# Reading a nanobody interface on a DUF6968 family protein

The most distinctive feature of this site is a single acidic residue on a strand of the target, an aspartate that three separate side chains of the starting binder reach at once. The target is a DUF6968 family protein from unclassified *Undibacterium*, and the sequence shown may be only one domain of it. The binder is a nanobody. Everything below is computed, not measured: each effect comes from comparing how a structure prediction model rated the interfaces before and after a change.

Target: MNNFLIERRWYAVSPDGVGADLSLSIAAPIKDHIDWGCAVSLGILDSHPSRIYGIDSWHAVQMAMSFIALRVRHFSETGWLFYWDKDGNPATPDDLITSGLSKSICSD

Starting nanobody: DVQLQASGGGSVQAGGSLRLSCVASQNISRMLMLGWYRQVPGSQRERVALISLLRINYAGSVEGRFTISRDNAKNSIYLQMNNLKPEDSAVYYCRASGRGDYWGQGTQVTVSS

The predicted pose of the binder on its target:
């Protein structure tokens, strides 16, 4: 059961210029005997479902977010463009992680 | 589809060393998690050592004695096991996980007193 709890909605444009809504999603981490797993959806970017593992629920979510960011970077390098919405406000793989932004806010 | 082949197991006296190897049929450089797990018959499989994007983790019982490593050029994962104890006896399985989740067939380690 994929009960997605964490979602980022963007607008994506393929290398061929075709635009569509994009949903990037992470389901609640579930313990699978030894490790914790999060189901991850990359929406239109990759129809193959993925389960990303970590040593506890916190780590599994960290790994899932990192996986999505790395995959989005890959698609960006192949010519995909990402926007927060159809108004064309650009989005980047760094918007899927908070390390740089959180550090700046905390420092100030 | 990635296939993992584990090897390097065998019998050794307590205090001895073994090095386990795991060779992947395809590139592992983009795998998010590489690890070694072990299982004694009749018991649940347990995590021994893990390389992830964020950290390397060891089970408390093996910390300081075991070292996990990777060689992306050889598509290989290793477990150096030093100062082996009888309680380390188990079948050891390698794992590579990311977009897919793959397990090796296992290699037997037997440590005698």
């Amino acid at each position: 059961m994929n009960n997605f709890l964490i979602e980022r909605r963007w607008y994506a444009v393929s290398p061929d210029g075709v635009g569509a809504d994009l949903s990037l999603s992470i389901a609640a981490p579930i313990k699978d005997h030894i490790d914790w797993g999060c189901a991850v959806s990359l929406g239109i970017l990759d129809s193959h479902p993925s389960r990303i593992y970590g040593i506890d629920s916190w780590h599994a979510v960290q790994m899932a977010m990192s996986f999505i960011a790395l995959r989005v970077r890959h698609f960006s390098e192949t010519g995909w463009l990402f926007y927060w919405d159809k108004d064309g406000n650009p989005a980047t793989p760094d918007d899927l992680i908070t390390s740089g932004l959180s550090k700046s806010i905390c420092s100030d | 589809d990635v296939q993992l082949q584990a090897s390097g197991g065998g019998s050794v006296q307590a205090g001895g060393s073994l090095r386990l190897s795991c060779v992947a049929s395809q590139n592992i450089s983009r795998m998010l998690m590489l690890g070694w797990y072990r299982q004694v018959p009749g018991s649940q499989r347990e995590r021994v050592a893990l390389i992830s994007l964020l950290r390397i983790n060891y089970a408390g019982s093996v910390e300081g004695r075991f070292t996990i490593s990777r060689d992306n050029a050889k598509n290989s994962i290793y477990l150096q096991m030093n100062n082996l104890k009888p309680e380390d006896s188990a079948v050891y399985y390698c794992r590579a996980s990311g977009r897919g989740d793959y397990w090796g067939q296992g290699t037997q380690v037997t440590v005698s007193s």

Residues are numbered sequentially along each chain, not by an antibody scheme. The aspartate is the target's D35. In the starting model, the binder's R95 and R47 formed salt bridges with it, and the binder's Y37 added a hydrogen bond. Beside it stood the target's Y53, an aromatic surface met by the binder's M33, R95 and D101. Further along, the target offered an oily patch (I52, M63, F67) to CDR1 and CDR2, and a polar rim (D46, H48, S50) to the end of CDR3. Each mutant below was built on the current lead, which at first was the starting design.

## The acidic spot: D35 and Y53

The first mutant combined R55K in CDR2 with R95Y in CDR3. It was a much poorer predicted binder, and the current lead stayed as it was. In the lead, R55 only grazed the target's I55 and H59, while R95 paired with D35 and lay against Y53. The model gave no trustworthy placement for the mutant, so its new contacts are unknown. Tyrosine can stack on an aromatic neighbor but carries no positive charge for D35, which may be why the pair failed. Two changes came together, though, so neither can be blamed alone.

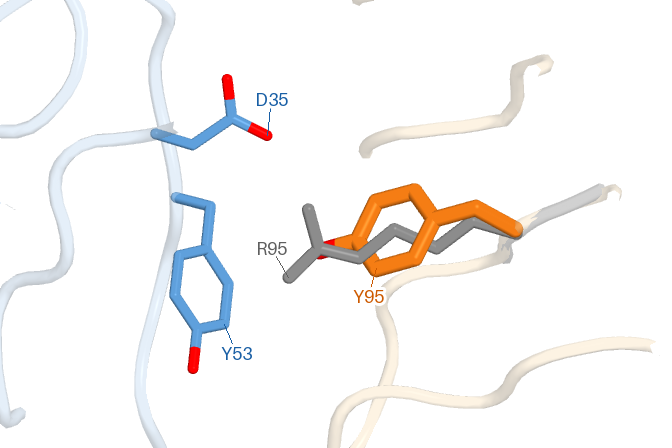
Close-up of R95Y laid onto the earlier design's pose, with the old side chain in gray, the new one in orange and the target's D35 and Y53 in blue. These views use one predicted model apiece and draw its polar contacts as dashes; the description keeps to bonds found in a majority of the models.

The next mutant carried L32F in CDR1. It was predicted to destabilize the complex severely, and it was not carried forward. L32 sat on the oily patch, against the target's I52 and F67. Phenylalanine is just as oily, so a loss of greasy character cannot be the reason. Its larger, flat ring may simply not fit where leucine did, but with no reliable pose for the mutant, that remains a guess.

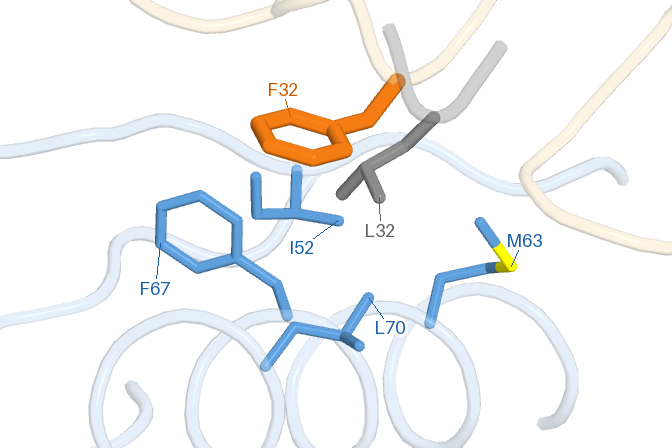
Close-up of L32F, with the target's I52, M63, F67 and L70.

R95F then tested the D35 position with a single change. The modelled interface deteriorated sharply, and the lead was kept. Here nothing else was altered, so the loss belongs to position 95. Phenylalanine could in principle still lie against Y53, but it cannot form a salt bridge with D35. The likely lesson is that the positive charge matters here, although the model offered no dependable picture of what replaced it.

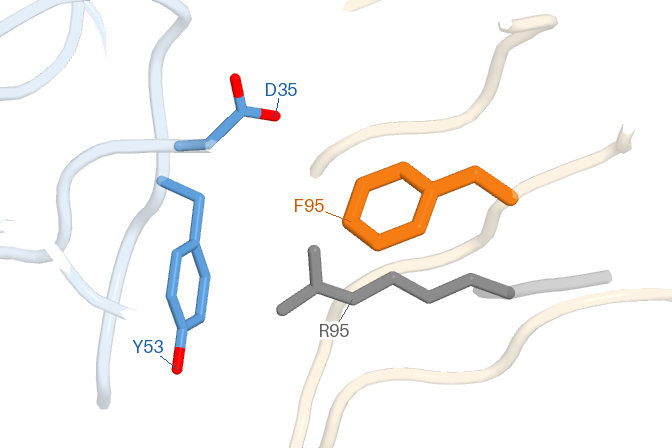
Close-up of R95F, with the target's D35 and Y53.

R95H changed the same residue to histidine. This too was a far poorer predicted binder, and the lead did not move. Histidine is a ring with some polar character, and it is shorter than arginine and mostly uncharged at neutral pH. That makes it a weak stand-in for a residue that paired with D35, which fits the result. Once again, the mutant's own contacts could not be read with any confidence.

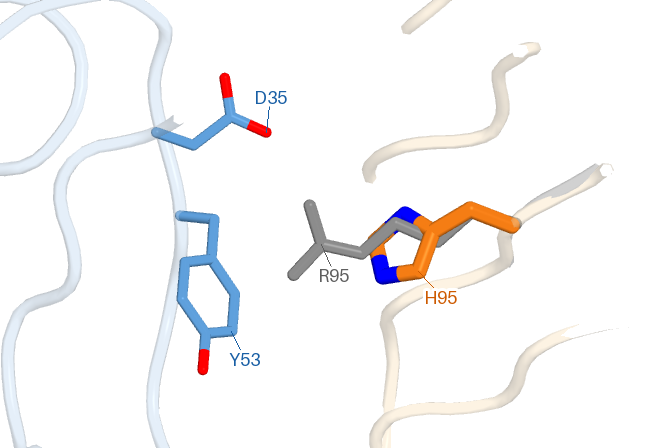
Close-up of R95H laid onto the earlier design's pose, with the target's D35 and Y53.

The following mutant joined S52T in CDR2 to R95A in CDR3. The complex was predicted to be strongly destabilized, and the starting design remained the lead. S52 had made a hydrogen bond to the target's H59 and touched M63; R95 had its usual place between D35 and Y53. Alanine removes both the charge and the reach of arginine, in keeping with the other losses at position 95. What S52T did on its own cannot be told from this pair.

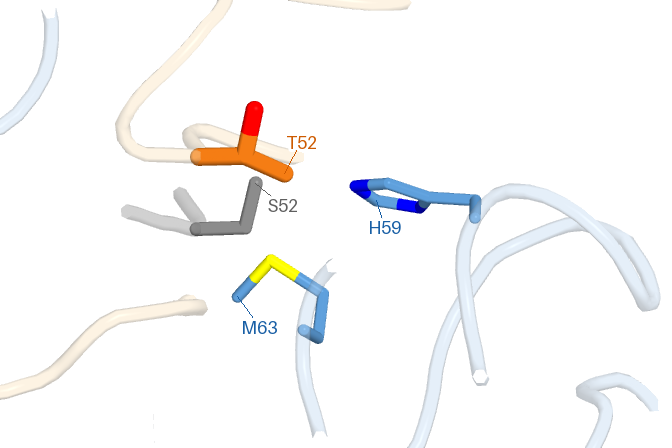
Close-up of S52T, with the target's H59 and M63.

## The CDR3 turn and the M63 patch

G98R placed a long, charged side chain in CDR3 where there had been none. It made a much poorer predicted binder, and it was dropped. G98 had only grazed the target's R51, I52 and F67, so little direct contact was at stake. The trouble more likely came from what was added: a bulky, positive group close to the target's own positive R51. No credible pose was available to check this.

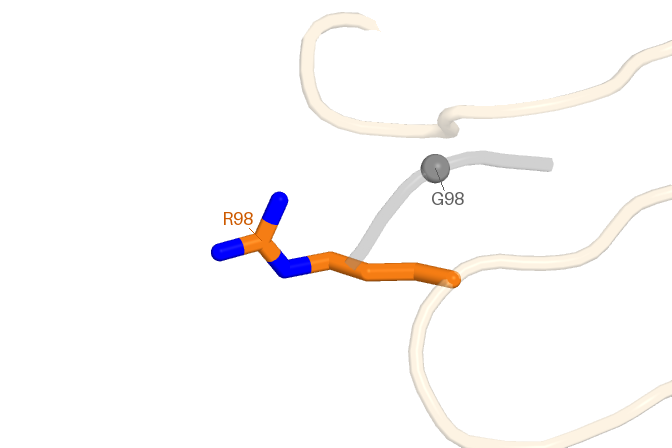
Close-up of G98R, where no target residue is close enough to be drawn.

S52A, in CDR2, altered one of the residues from the earlier pair by itself. It was a better predicted binder and became the current lead. The change gave up the hydrogen bond to the target's H59 but kept the contact with M63. Nearby, the binder's L32 now touched M63 and no longer touched I52. One reading is that a small, nonpolar side chain suits the oily M63 better than a polar one, and that the lost hydrogen bond was worth little in the model.

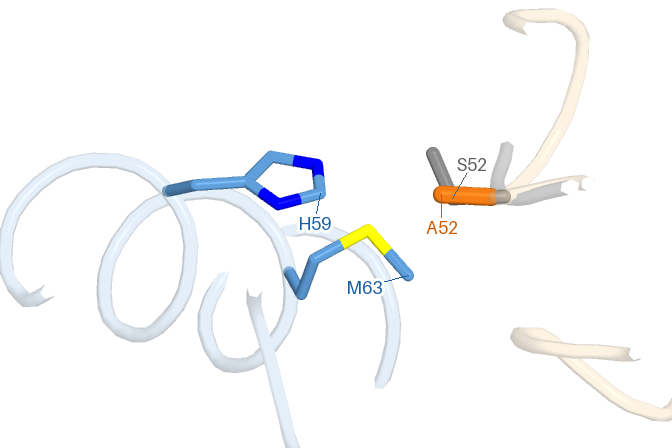
Close-up of S52A, with the target's H59 and M63.

A52G, made on this new lead, trimmed the same position further. The modelled interface deteriorated badly, and A52 was retained. Alanine's methyl group had rested on the target's M63, and glycine has no side chain to put there. Losing one small contact seems too little to account for so large a drop. Glycine also makes a backbone more flexible, which may have loosened the loop, but the model gave no firm pose to confirm it.

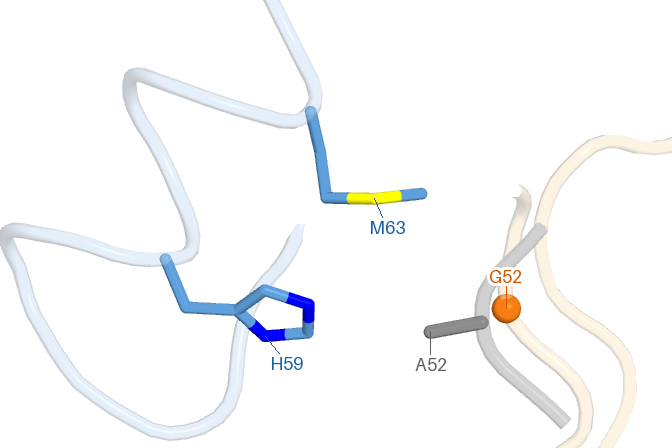
Close-up of A52G, with the target's H59 and M63.

## CDR1 and CDR3 around Y53

M33I, in CDR1, swapped one oily side chain for another. The result was a far poorer predicted binder, so M33 stayed. In the lead, M33 lay against the target's Y53. Isoleucine is comparably nonpolar, so the difference is more likely one of shape: it branches right beside the backbone, whereas methionine is unbranched and flexible. Where isoleucine ended up could not be determined.

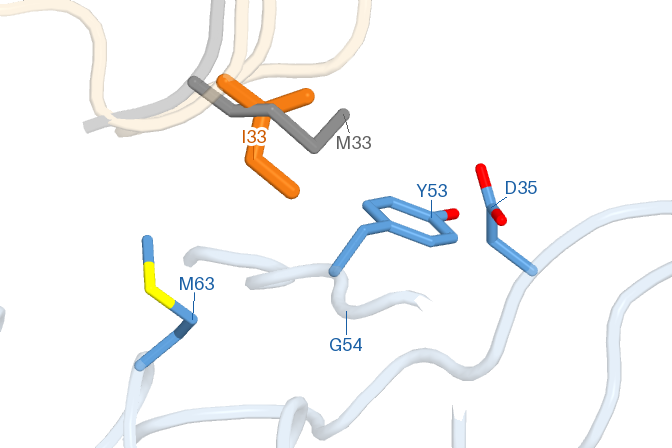
Close-up of M33I, with the target's D35, Y53, G54 and M63.

S97F put a large aromatic ring in CDR3. It was predicted to destabilize the complex strongly, and the lead was unchanged. S97 had made only marginal contact with the target's R51 and Y53, so serine itself was contributing little. Y53 might seem to invite another aromatic partner, but a ring is far bulkier than serine and may have had no room. The mutant could not be placed reliably, so crowding is an inference only.

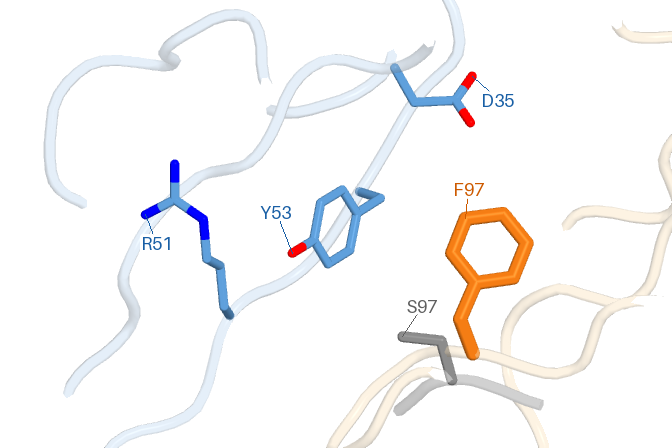
Close-up of S97F, with the target's D35, R51 and Y53.

## The rim at H48 and the edge at I55

G100H, near the end of CDR3, was a better predicted binder and became the current lead. The glycine had made no steady contact with the target, whereas the new histidine lay against the target's H48. The probable benefit is simple: a side chain now covered a part of the rim that had been left bare.

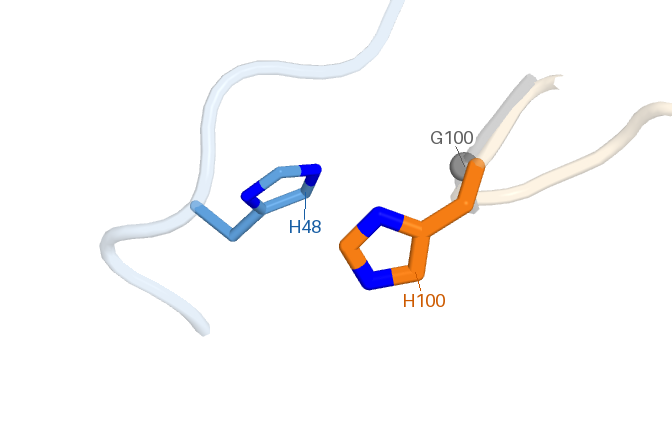
Close-up of G100H, with the target's H48.

The next mutant combined N57Y in CDR2 with H100D in CDR3. Together they improved the modelled interface again, and both were carried forward. N57 had barely reached the target's I55, while Y57 rested firmly against it. At the rim, D100 kept the contact with H48 and added a hydrogen bond to it. An acidic side chain is a natural partner for histidine, and a tyrosine ring offers more surface to an oily isoleucine than asparagine does. Both contacts look favorable, but the gain cannot be divided between them.

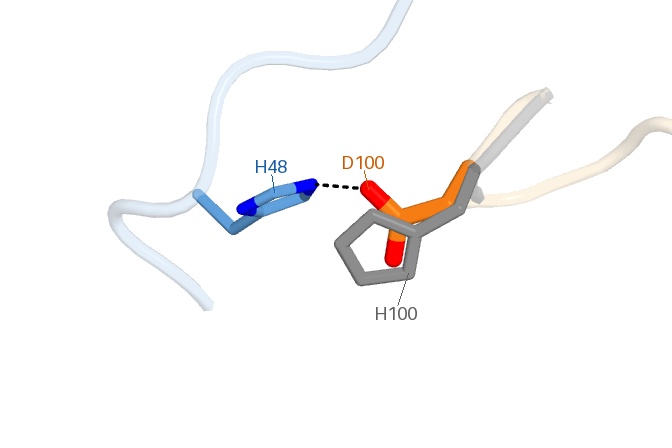
Close-up of H100D, with the target's H48.

R55L, also in CDR2, left the predicted strength essentially unchanged, so the lead kept its arginine. In that lead, R55 had no steady contact with the target. Leucine gained some, touching the target's I55 and H59. Meanwhile the binder's R30, in CDR1, lost a hydrogen bond to the target's H74. The gain and the loss may have offset each other, or neither may count for much.

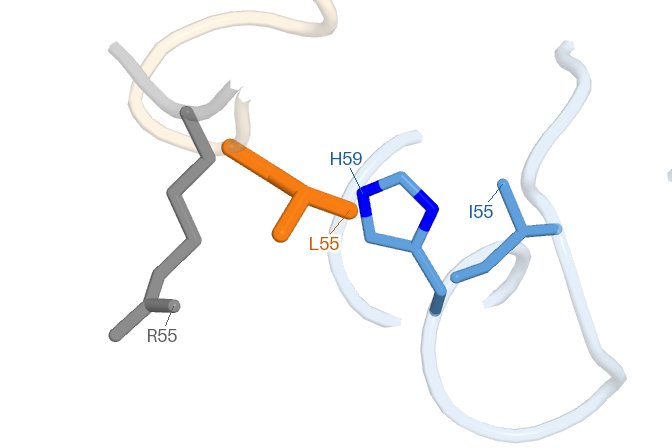
Close-up of R55L, with the target's I55 and H59.

## From H74 across to D46

R30K, in CDR1, came together with R99I, in CDR3. The pair was a poorer predicted binder, and the lead was kept. R30 had lain against the target's H74 and formed a hydrogen bond with it; K30 held no steady contact. R99 had been much busier. Its side chain formed a salt bridge with D46 and touched H48 and F67, and its backbone made a hydrogen bond to S50. I99 kept F67 and added R71, but lost the rest. R99 did sit close to the like-charged R71, yet removing that clash brought no net benefit. An uncharged isoleucine cannot pair with D46, a plausible source of the loss, though this mutant does not separate the two changes.

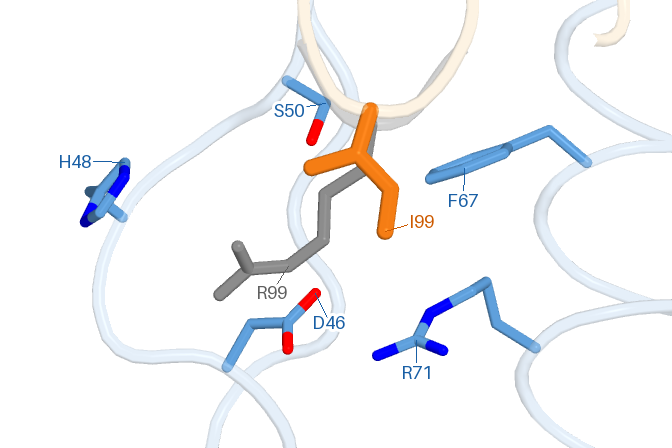
Close-up of R99I, with the target's D46, H48, S50, F67 and R71.

M33L returned to the CDR1 position facing Y53. It was about as good a predicted binder as the lead, which stayed in place. Leucine lay against the target's Y53 just as methionine had. Unlike isoleucine, leucine does not branch right beside the backbone, so this result fits the idea that shape, not oiliness, separated M33I from the lead.

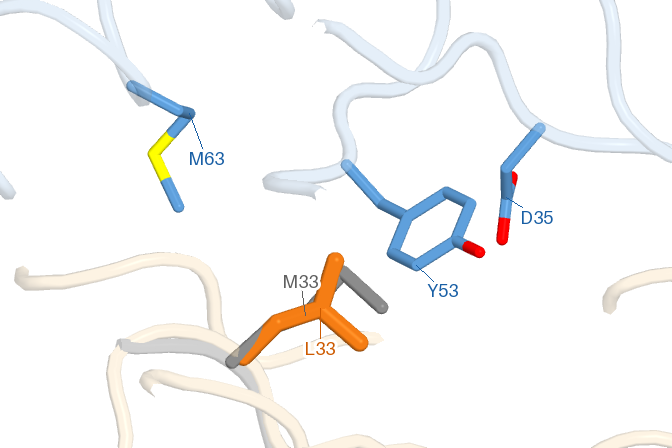
Close-up of M33L, with the target's D35, Y53 and M63.

Y57L, in CDR2, made no real difference to the predicted strength, and Y57 was retained. Both side chains rested against the target's I55, and with leucine the binder's R47 also touched I34. It appears that a sizeable nonpolar surface is enough at this edge and that an aromatic ring is not required.

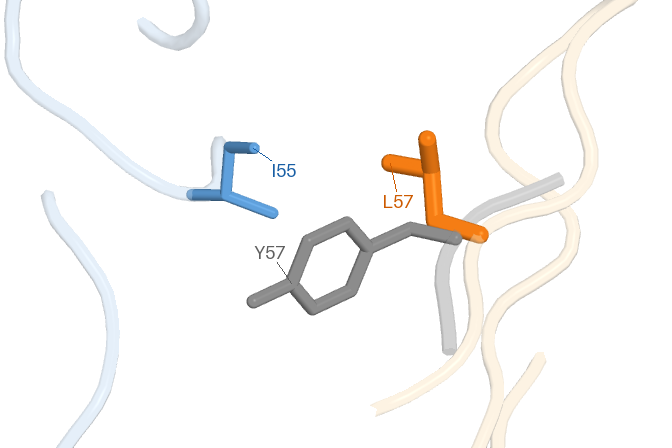
Close-up of Y57L, with the target's I55.

L53F in CDR2 was paired with D101E in CDR3. The complex was predicted to be destabilized, and neither change was kept. Yet the contacts hardly differed: position 53 still touched the target's M63, and position 101 still touched Y53. The contacts therefore do not explain the drop. Both new side chains are larger than the old ones, which may have strained the fit, but nothing here shows which was responsible.

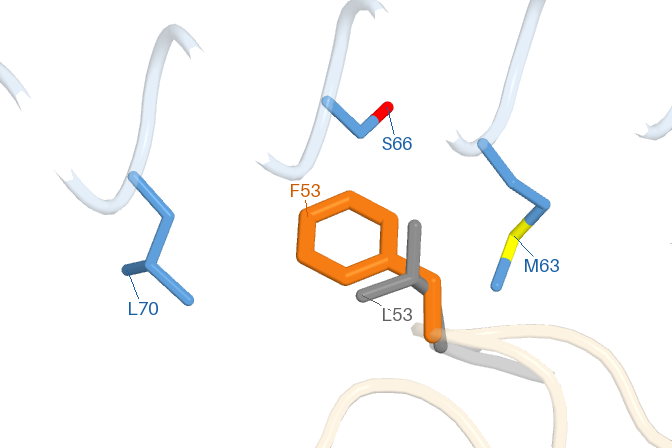
Close-up of L53F, with the target's M63, S66 and L70.

R30G stripped the side chain from the CDR1 position that faces H74. The predicted strength stayed about the same, and the lead was not replaced. R30's hydrogen bond and its contact with the target's H74 both disappeared, so they seem to add little in the model. This also makes R99I the likelier culprit in the earlier R30K/R99I pair, though lysine and glycine are different replacements and the point is not proven.

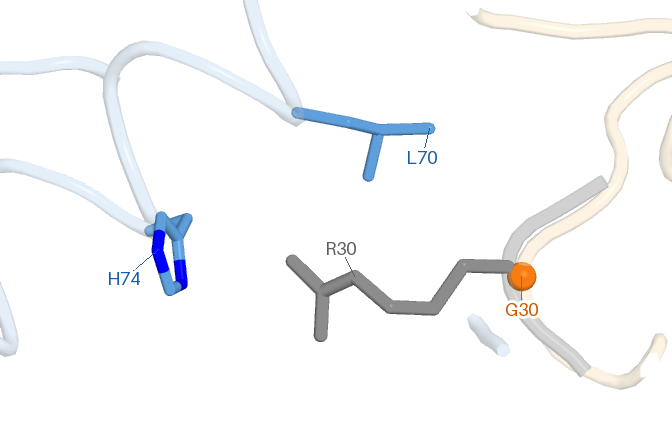
Close-up of R30G, with the target's L70 and H74.

## The design that emerged

The overall best was the lead set by N57Y/H100D. It differs from the starting nanobody at three positions: S52A, N57Y and G100D. It is a far better predicted binder than the start, although the model is only moderately confident in its interface, and whether it binds in reality is unknown.

Final design: DVQLQASGGGSVQAGGSLRLSCVASQNISRMLMLGWYRQVPGSQRERVALIALLRIYYAGSVEGRFTISRDNAKNSIYLQMNNLKPEDSAVYYCRASGRDDYWGQGTQVTVSS

The group around D35 is intact, with R95, R47 and Y37 all in place. The new side chains work around it: A52 on M63, Y57 on I55 and D100 on H48.

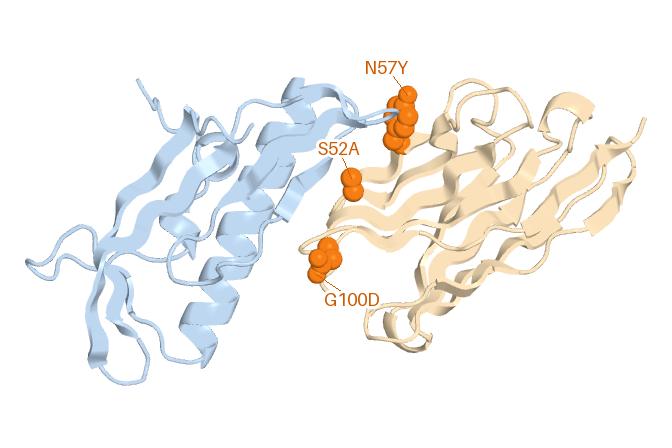
The whole final complex, with the target in pale blue, the binder in pale orange and the side chains that differ from the start as orange spheres.

## What this target wants from a binder

The predictions favor a positively charged, long side chain facing the target's D35. Arginine at binder position 95 held that role, and phenylalanine and histidine each failed badly there on their own; tyrosine and alanine failed too, but alongside other changes. R47 and Y37 also reach D35 in the model, though neither was varied, so their importance is inferred from contacts alone.

Around the oily patch, the predictions favor modest, well-shaped nonpolar groups. Leucine suits position 32, where phenylalanine did not. Alanine suits position 52 on M63: it beat serine, while glycine was far worse. At position 33, against Y53, methionine and leucine were equivalent and isoleucine was poor, so branching beside the backbone is best avoided. At position 57, tyrosine and leucine served equally well against I55.

On the rim, a side chain at position 100 that meets H48 is favored over glycine. Aspartate is a sensible choice, but its advantage over histidine was seen only together with N57Y. Keeping arginine at position 99, near D46, also looks wise, with the caution that its loss was tested only in a pair. Positions 30 and 55 appear tolerant, since R30G and R55L each changed little.

The clearest thing to avoid is bulk in the CDR3 turn: large side chains at positions 97 and 98 were both strongly disfavored. Positions 53 and 101 are best left as leucine and aspartate for now, because enlarging both together was harmful and the contacts do not say why.